The target is a bacterial protein annotated as the substrate-binding protein of a peptide ABC transporter, the kind of protein that captures peptides and hands them to a membrane transporter. The sequence used here may be only one domain of it. The binder is a minibinder of 72 residues, built from three helices.

Target sequence: MAVSIPESDWKKFRRLREVALERFCDRTLQEIAKLAADASSGLHQRYLKIYTLMQRRDREMGRAFDDPRRSWALQQLSVMYALGLLEVGELDAFTDKTREVVKFLSTR

Starting binder sequence: MSSSPSRFIEEELRSALEDLKANPDDPEVRRDAKRLYDFFEAMAEEYGNPRLLAALKKNAPLFEELRRLIAQ

Here is the predicted structure of the unmutated complex.
């Protein structure tokens, strides 16, 4: 059976997802700005580095944020955690089961 | 009654395989199965989670069967 989260966790997930998406976009835009401004690299090299960066960030974006469904919430929350998009106290509001699964899936 | 984190992996793999076997040509079912496979592979290898990698190896028959079916 597919693991599902309680309704209260699903509501918290949807709110946290919006915050985490903003953080992801902000970090990605800062990375782009840094690469664009790096005078130690030529213009074509900067373009290629930004292109490669965006390909990688797009795969991460899809895993963490695309098509949010209650049945995917644990997986998506785990990706957000692994990417460092959640602050320490933000998992504390979830149920024990949700926190245990998320930490297991994300542990390096 | 309660799910352990390691049972999460087995339960998700079995559920995806059941759905895929019941509806092998359904684009949404196939997309969900591919999404699950990508998720486990990325968390275990790309993000470097050795406990997840070990759990996937314990469930290798299910994980390998999923890989085969989504490749079709």
């Amino acid at each position: 059976m597919a693991v599902s989260i309680p309704e209260s966790d699903w509501k918290k997930f949807r709110r946290l997802r919006e915050v985490a998406l903003e953080r992801f976009c902000d970090r990605t835009l800062q990375e782009i700005a840094k690469l664009a401004a790096d005078a130690s690299s030529g213009l074509h090299q900067r373009y290629l580095k930004i292109y490669t960066l965006m390909q990688r960030r797009d795969r991460e974006m899809g895993r963490a944020f695309d098509d949010p469904r209650r049945s995917w919430a644990l997986q998506q929350l785990s990706v957000m955690y692994a990417l460092g998009l959640l602050e320490v106290g933000e998992l504390d509001a979830f149920t024990d089961k949700t926190r245990e699964v998320v930490k297991f899936l994300s542990t390096r | 009654m309660s799910s352990s984190p390691s049972r999460f992996i087995e339960e998700e793999l079995r559920s995806a395989l059941e759905d895929l076997k019941a509806n092998p040509d359904d684009p949404e079912v196939r997309r969900d199965a591919k999404r699950l496979y990508d998720f486990f592979e990325a968390m275990a290898e790309e993000y470097g989670n050795p406990r997840l990698l070990a759990a996937l190896k314990k469930n290798a028959p299910l994980f390998e069967e999923l890989r085969r079916l989504i490749a079709q």

The site on the target is mostly helical, with a few loop residues at its edges. Its greasy part includes Trp72, Leu74, Val79, Leu83, Val101, Phe104 and Leu105, with Val3 nearby from the chain's start. Around this lies a charged rim: Arg59, Arg63 and Arg69 are positive, while Glu60, Asp66, Asp67 and Glu100 are negative. A good partner therefore has to offer both nonpolar surface and well-placed charge.

The starting binder meets this site mainly with helices 1 and 2. Its Phe8 and Phe39 pack against the greasy part, its Arg35 reaches Asp66 and Asp67, and its Glu46 pairs with Arg63. Every structure and every outcome below is a model's computed opinion, not a laboratory measurement. Each mutant is built on the baseline, the best design so far, and is compared with it.

The first mutant carries two mutations, isoleucine 9 to valine in helix 1 and methionine 43 to leucine in helix 2. In the baseline, Ile9 packs on the target's Phe104, and Met43 on its Ser78, Val79 and Ser106. The mutant comes out ahead in the prediction and becomes the new baseline. Val9 now makes only slight contact with Phe104 and Leu105, while Leu43 keeps Ser78 and Val79. The binder's Phe39 also spreads onto the target's Arg63, Trp72 and Gln76. Both new side chains stay nonpolar, which probably suits this surface, but the pair can't be separated.

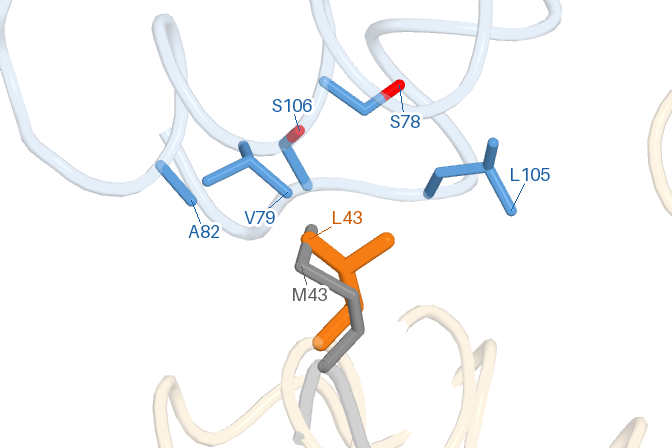
Methionine 43 to leucine, near target residues Ser78, Val79, Ala82, Leu105 and Ser106, with the old side chain gray, the new one orange and the target's residues blue. In every panel, a dashed line is a polar contact in that particular model; the text goes by what most predictions agree on, which may be fewer bonds.

The second mutant changes two neighbors in helix 2, alanine 42 to valine and glutamate 46 to lysine. Ala42 packs on the target's Arg63, and Glu46 forms salt bridges with Arg59 and Arg63. Computed binding goes down, so the baseline stays. Val42 still packs on Arg63, but Lys46 now sits near that arginine with the same charge, and pairs with the target's Glu60 instead. The binder's Tyr47 also loses its hydrogen bond to Arg63. Reversing the charge at 46 is the likelier cause, though valine 42 may contribute.

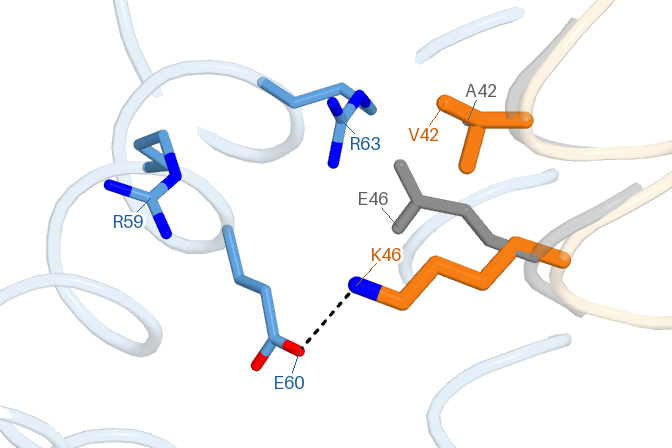
Glutamate 46 to lysine and alanine 42 to valine, near target residues Arg59, Glu60 and Arg63.

The third mutant combines serine 6 to arginine in helix 1 with arginine 51 to leucine in helix 3. Ser6 packs on the target's Phe104, while the side chain of Arg51 hydrogen-bonds to the backbone of Lys103. The prediction hardly moves, and the baseline is kept. Arg6 still packs on Phe104, and Leu51 swaps its hydrogen bond for packing on Phe104 and Thr107. One kind of contact may simply offset the other.

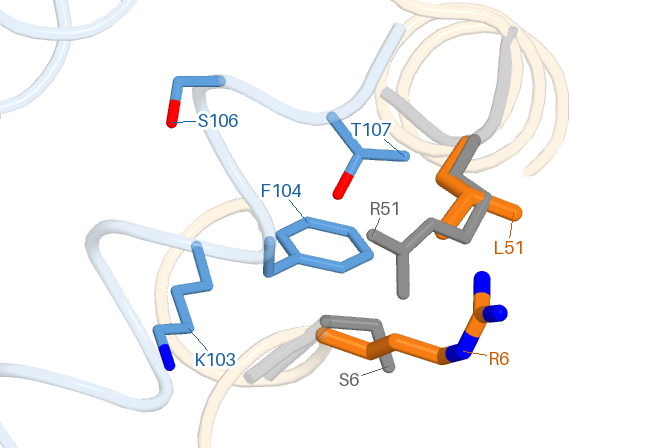
Arginine 51 to leucine and serine 6 to arginine, near target residues Lys103, Phe104, Ser106 and Thr107.

The fourth mutant has proline 5 to glycine at the start of helix 1 and phenylalanine 63 to tryptophan in helix 3. Pro5 packs on the target's Glu100 and Phe104; Phe63 has no steady contact with the target. This mutant is predicted to bind more tightly than the baseline, and replaces it. Gly5 makes only slight contact with Val101 and Phe104, and Trp63 still touches nothing on the target. Elsewhere, the binder's Ser4 gains a hydrogen bond to Glu100, and its Phe40 packs on Leu105. The smaller glycine may leave room for Ser4, but tryptophan 63 could matter too.

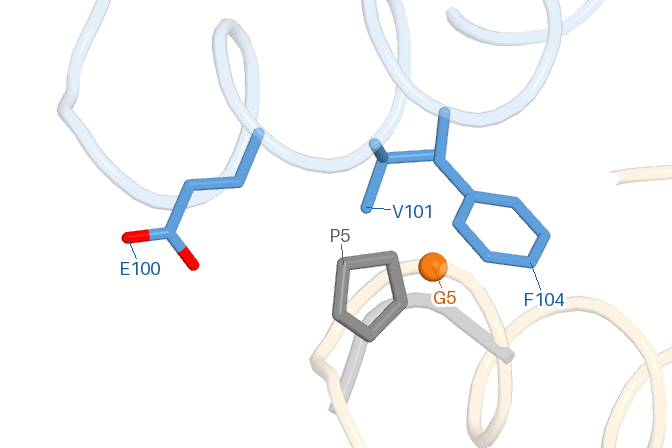
Proline 5 to glycine, near target residues Glu100, Val101 and Phe104.

The fifth mutant pairs phenylalanine 8 to leucine with leucine 43 to phenylalanine. Phe8 packs on the target's Val3, Leu74, Gln75, Val101 and Leu105, and Leu43 on Ser78, Val79 and Leu105. The mutant falls behind in the prediction, and the baseline stands. Leu8 keeps Val3 and adds Phe104 but gives up the other four, whereas Phe43 holds the same three residues as before. Leucine is smaller than phenylalanine, so reduced cover at position 8 is a reasonable suspect, not an isolated cause.

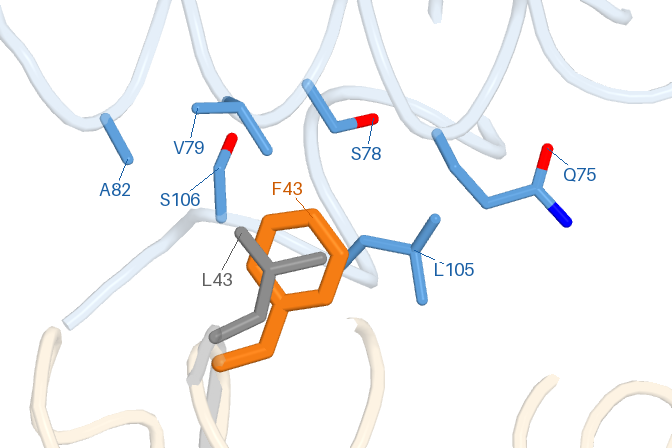
Leucine 43 to phenylalanine, near target residues Gln75, Ser78, Val79, Ala82, Leu105 and Ser106.

The sixth mutant carries glutamate 12 to glutamine in helix 1 and leucine 52 to tyrosine in helix 3. Glu12 hydrogen-bonds to the target's Gln75 and to the backbone of Val3; Leu52 packs on Leu105. Computed binding drops sharply, so neither mutation is carried forward. Gln12 keeps only the bond to Gln75, and Tyr52 still packs on Leu105. The binder's Ser15 and Phe40 also lose their contacts with Ala2 and Leu105. These changes don't show which mutation does the harm.

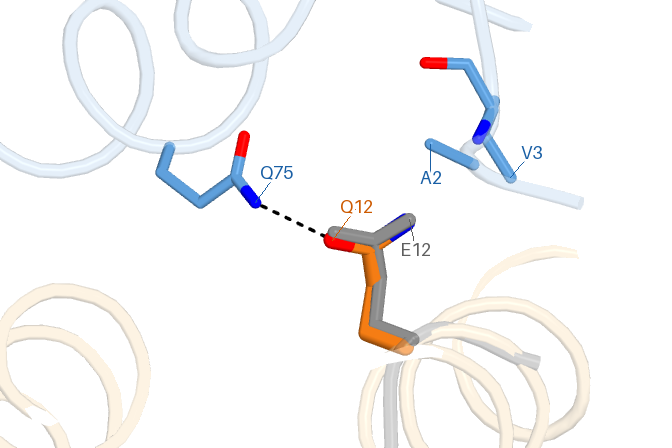
Glutamate 12 to glutamine, near target residues Ala2, Val3 and Gln75.

The seventh mutant has glutamate 11 to methionine in helix 1 and phenylalanine 40 to isoleucine in helix 2. Glu11 only grazes the target's Val3, while Phe40 packs on Leu105. The mutant is less likely to bind than the baseline, by the model, and is set aside. Met11 does pack on Val3, but Ile40 has no steady contact with the target. The smaller, non-aromatic side chain at 40 may no longer cover Leu105, and the gain at 11 doesn't make up the difference.

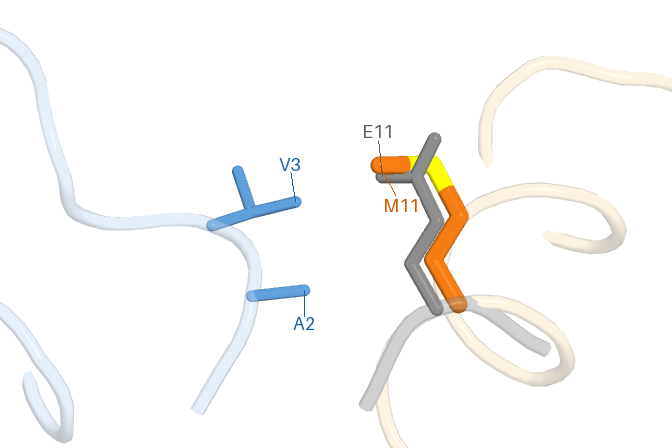
Glutamate 11 to methionine, near target residues Ala2 and Val3.

The eighth mutant again has glutamate 11 to methionine, now with tyrosine 47 to threonine near the end of helix 2. Tyr47 hydrogen-bonds to the target's Arg63 and packs on Ala82 and Leu83. Binding is predicted to be much weaker, and the baseline remains. Met11 packs on Val3 as before, while Thr47 touches Ser106 and Arg108 instead. The binder's Asp38 also loses its salt bridge with Arg63. Threonine is probably too small to replace the tyrosine, though the mutations arrive together.

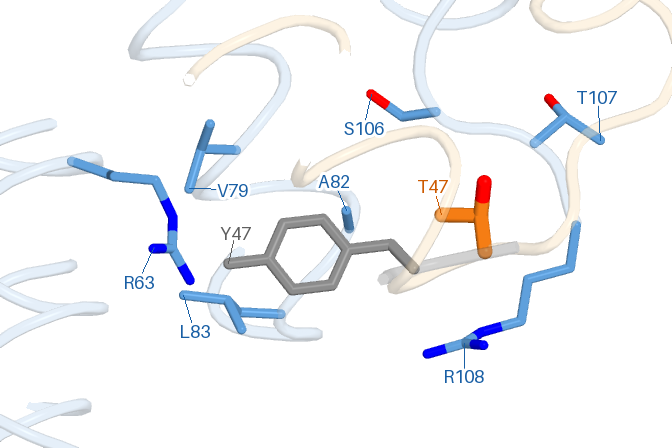
Tyrosine 47 to threonine, near target residues Arg63, Val79, Ala82, Leu83, Ser106, Thr107 and Arg108.

The ninth mutant takes glycine 5 to alanine and alanine 42 to arginine. Gly5 lightly touches the target's Val101 and Phe104, and Ala42 packs on Arg63. The mutant comes out far behind in the prediction, leaving the baseline unchanged. Ala5 gains packing on Glu100, Val101 and Phe104. Arg42, however, sets a second positive charge beside Arg63, and the binder's Glu46 loses its salt bridge there. Charge repulsion is the likely problem, but alanine 5 isn't cleared.

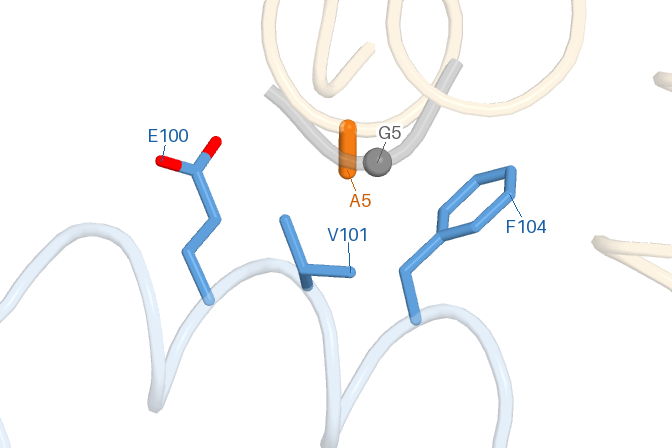
Glycine 5 to alanine, near target residues Glu100, Val101 and Phe104.

The tenth mutant carries phenylalanine 39 to isoleucine and tyrosine 47 to leucine, both in helix 2. Phe39 packs on the target's Arg63, Trp72, Gln75, Gln76 and Val79; Tyr47 has the contacts already described. The mutations are together predicted to diminish binding greatly, and the baseline holds. Ile39 keeps only Gln75. Leu47 still packs on Leu83 but cannot make the side-chain hydrogen bond to Arg63. Two aromatic rings are gone, and their shares of the loss can't be told apart.

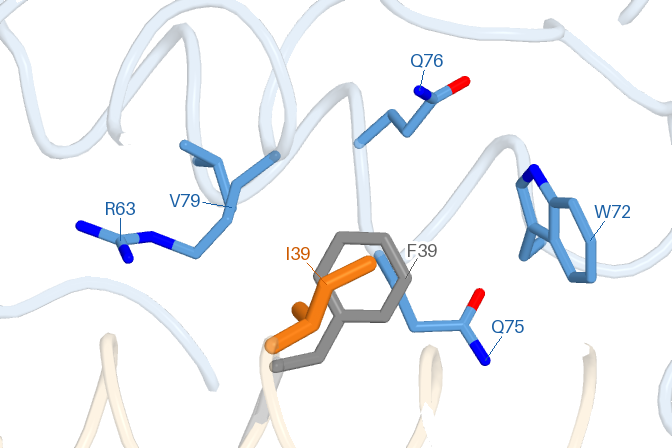
Phenylalanine 39 to isoleucine, near target residues Arg63, Trp72, Gln75, Gln76 and Val79.

The eleventh mutant combines phenylalanine 40 to histidine with glycine 48 to alanine in the loop after helix 2. Phe40 packs on the target's Leu105, and the backbone of Gly48 hydrogen-bonds to Thr107. By the model, this mutant is far less likely to bind, and the baseline stays. His40 only skims Gln75 and Leu105, and Ala48 loses its hydrogen bond. Histidine is more polar than phenylalanine, a plausible mismatch for Leu105, but the change at 48 may weigh as much.

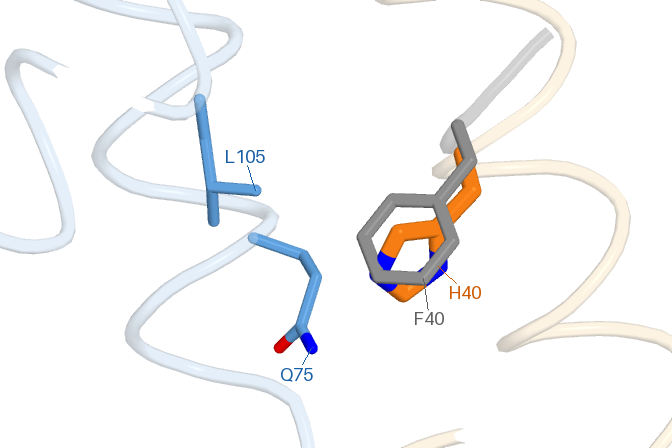
Phenylalanine 40 to histidine, near target residues Gln75 and Leu105.

The twelfth mutant has serine 6 to glutamine and glutamate 12 to alanine, both in helix 1. Ser6 packs on the target's Phe104, and Glu12 holds Gln75 and the backbone of Val3. Computed binding stays level with the baseline, which is retained. Gln6 still packs on Phe104, yet Ala12 has no steady contact at all. Losing the bonds of Glu12 thus seems to cost little in this pairing, so their partial loss in the sixth mutant is a doubtful explanation for that drop.

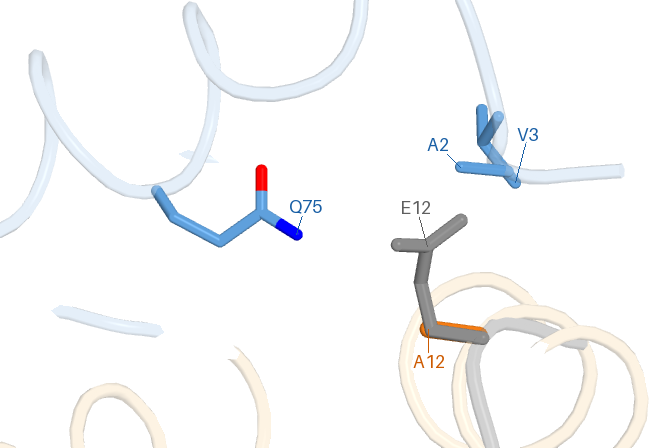
Glutamate 12 to alanine, near target residues Ala2, Val3 and Gln75.

The thirteenth mutant changes serine 4 to valine and asparagine 49 to alanine. Ser4 hydrogen-bonds to the target's Glu100, and the side chain of Asn49 to the backbone of Phe104 and Leu105. The model sees no real difference, and the baseline is kept. Val4 packs on Lys97, Ala49 on Ser106. The binder's Tyr47 also gains a backbone hydrogen bond to Arg108, and its Pro50 packs there, which may offset the lost bonds.

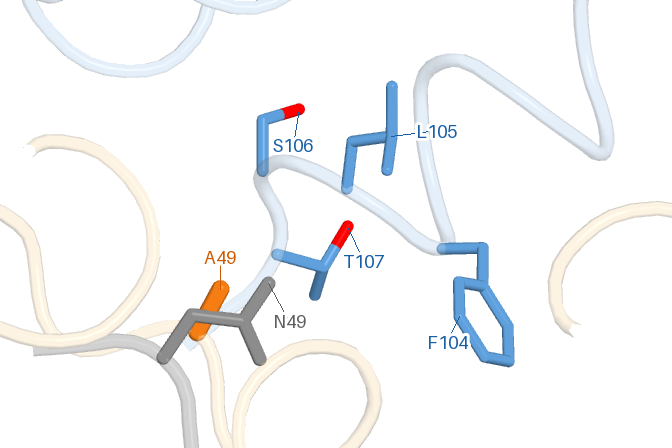
Asparagine 49 to alanine, near target residues Phe104, Leu105, Ser106 and Thr107.

The fourteenth mutant carries glutamate 11 to glutamine and alanine 33 to glycine. Glu11 grazes the target's Val3, and Ala33 touches nothing steadily. The prediction is essentially unchanged, so the baseline remains. Gln11 packs on Val3, while Gly33 still has no contact. Position 11 appears to sit at the edge of the interface, where such a change matters little.

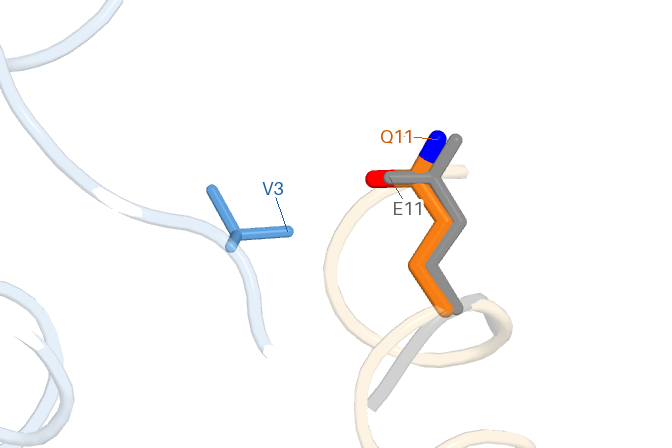
Glutamate 11 to glutamine, near target residue Val3.

The fifteenth mutant pairs arginine 35 to histidine with glutamate 46 to aspartate, both in helix 2. The side chain of Arg35 hydrogen-bonds to the backbone of the target's Asp66 and Asp67 and packs on Trp72; Glu46 bridges to Arg59 and Arg63. Binding is predicted to be far weaker, and the baseline stands. His35 packs on Trp72 and Gln75 without those hydrogen bonds. The shorter Asp46 keeps Arg63 but loses Arg59. Either loss, or both, could be responsible.

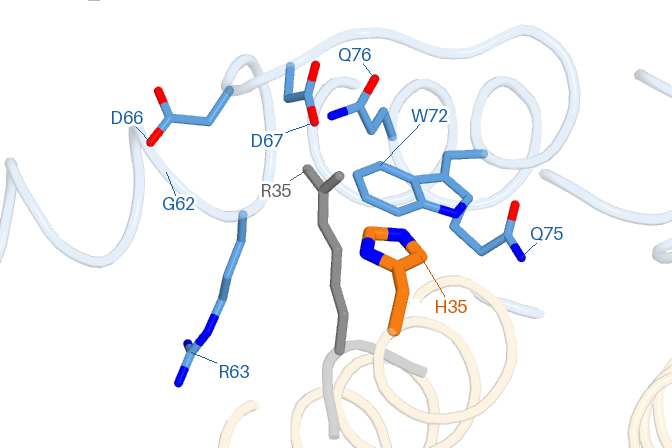
Arginine 35 to histidine, near target residues Gly62, Arg63, Asp66, Asp67, Trp72, Gln75 and Gln76.

The sixteenth mutant has arginine 51 to leucine and alanine 55 to isoleucine, both in helix 3. Arg51 now has only light contact with the target's Lys103 and Phe104, and Ala55 packs on Phe104. The mutant scarcely differs from the baseline in the prediction, so the baseline is retained. Leu51 packs on Phe104 and Thr107, and Ile55 stays on Phe104. The added nonpolar contact is compatible with the site but brings no predicted gain.

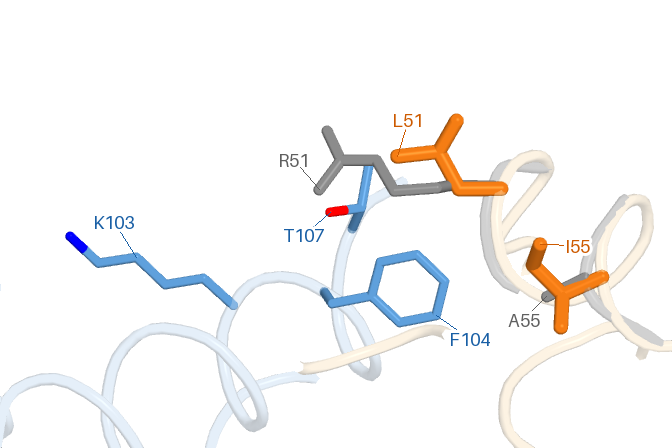
Arginine 51 to leucine and alanine 55 to isoleucine, near target residues Lys103, Phe104 and Thr107.

The seventeenth mutant carries arginine 35 to lysine and tyrosine 47 to glycine. Arg35 and Tyr47 have the contacts described above. Computed binding goes down by a wide margin, and the baseline is unchanged. Lys35 still packs on the target's Trp72 but loses the hydrogen bonds to Asp66 and Asp67 and lies near Arg69, a like charge. Gly47 has no side chain to reach Arg63, Ala82 or Leu83. Both losses are plausible causes.

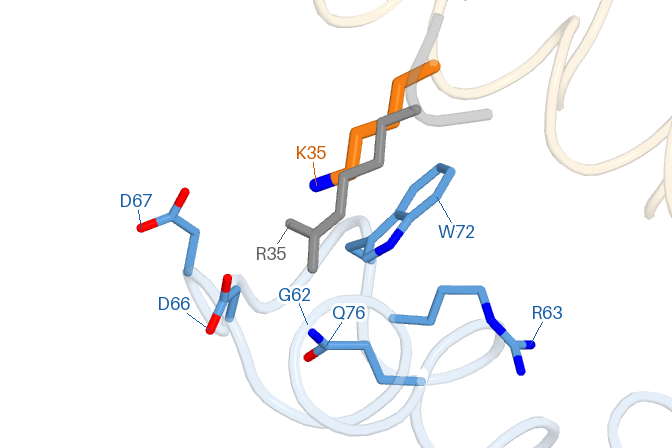
Arginine 35 to lysine, near target residues Gly62, Arg63, Asp66, Asp67, Trp72 and Gln76.

The best design overall is therefore the baseline set by the fourth mutant. It differs from the start by valine 9, leucine 43, glycine 5 and tryptophan 63, and is predicted to bind far better than the start.

Final binder sequence: MSSSGSRFVEEELRSALEDLKANPDDPEVRRDAKRLYDFFEALAEEYGNPRLLAALKKNAPLWEELRRLIAQ

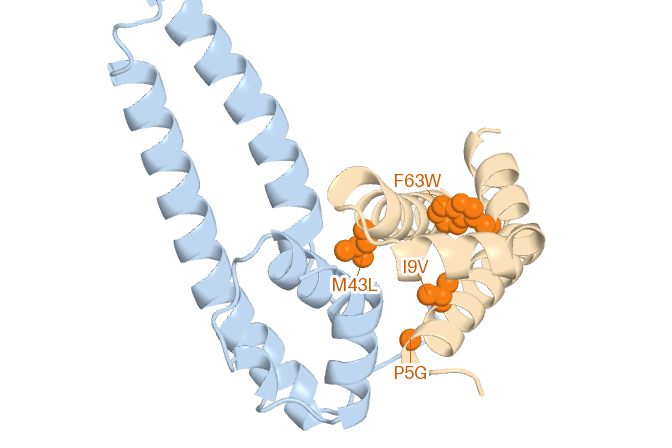
The whole final complex, with the target pale blue, the binder pale orange and the side chains that differ from the start shown as orange spheres.

What, then, does this target want from a binder? The predictions favor a second helix that carries most of the interface. Position 47 has the most consistent record: threonine, leucine and glycine all come with large predicted losses, so a tyrosine that both packs and hydrogen-bonds to Arg63 looks best, though a second mutation is present each time. Position 35 favors arginine over histidine or lysine, with the same caution. Positions 39 and 40 seem to want phenylalanine against the greasy surface, as does position 8 in helix 1, and leucine serves well at 43.

Near Arg59 and Arg63, the predictions favor negative charge, with glutamate at 46 preferred to aspartate or lysine. Position 42 is best left small and uncharged; an added arginine there is a particular risk. Glycine at 5 belongs to the best design, but its own contribution is never isolated.

Other positions are more forgiving. Serine 6, glutamate 12, asparagine 49 and arginine 51 can each be replaced, in at least one pairing, with little predicted change. Extra contact at the edge, as at position 11, is no substitute for the core of helix 2. The main things to avoid are positive charge beside the target's arginines and the loss of large aromatic side chains from the center.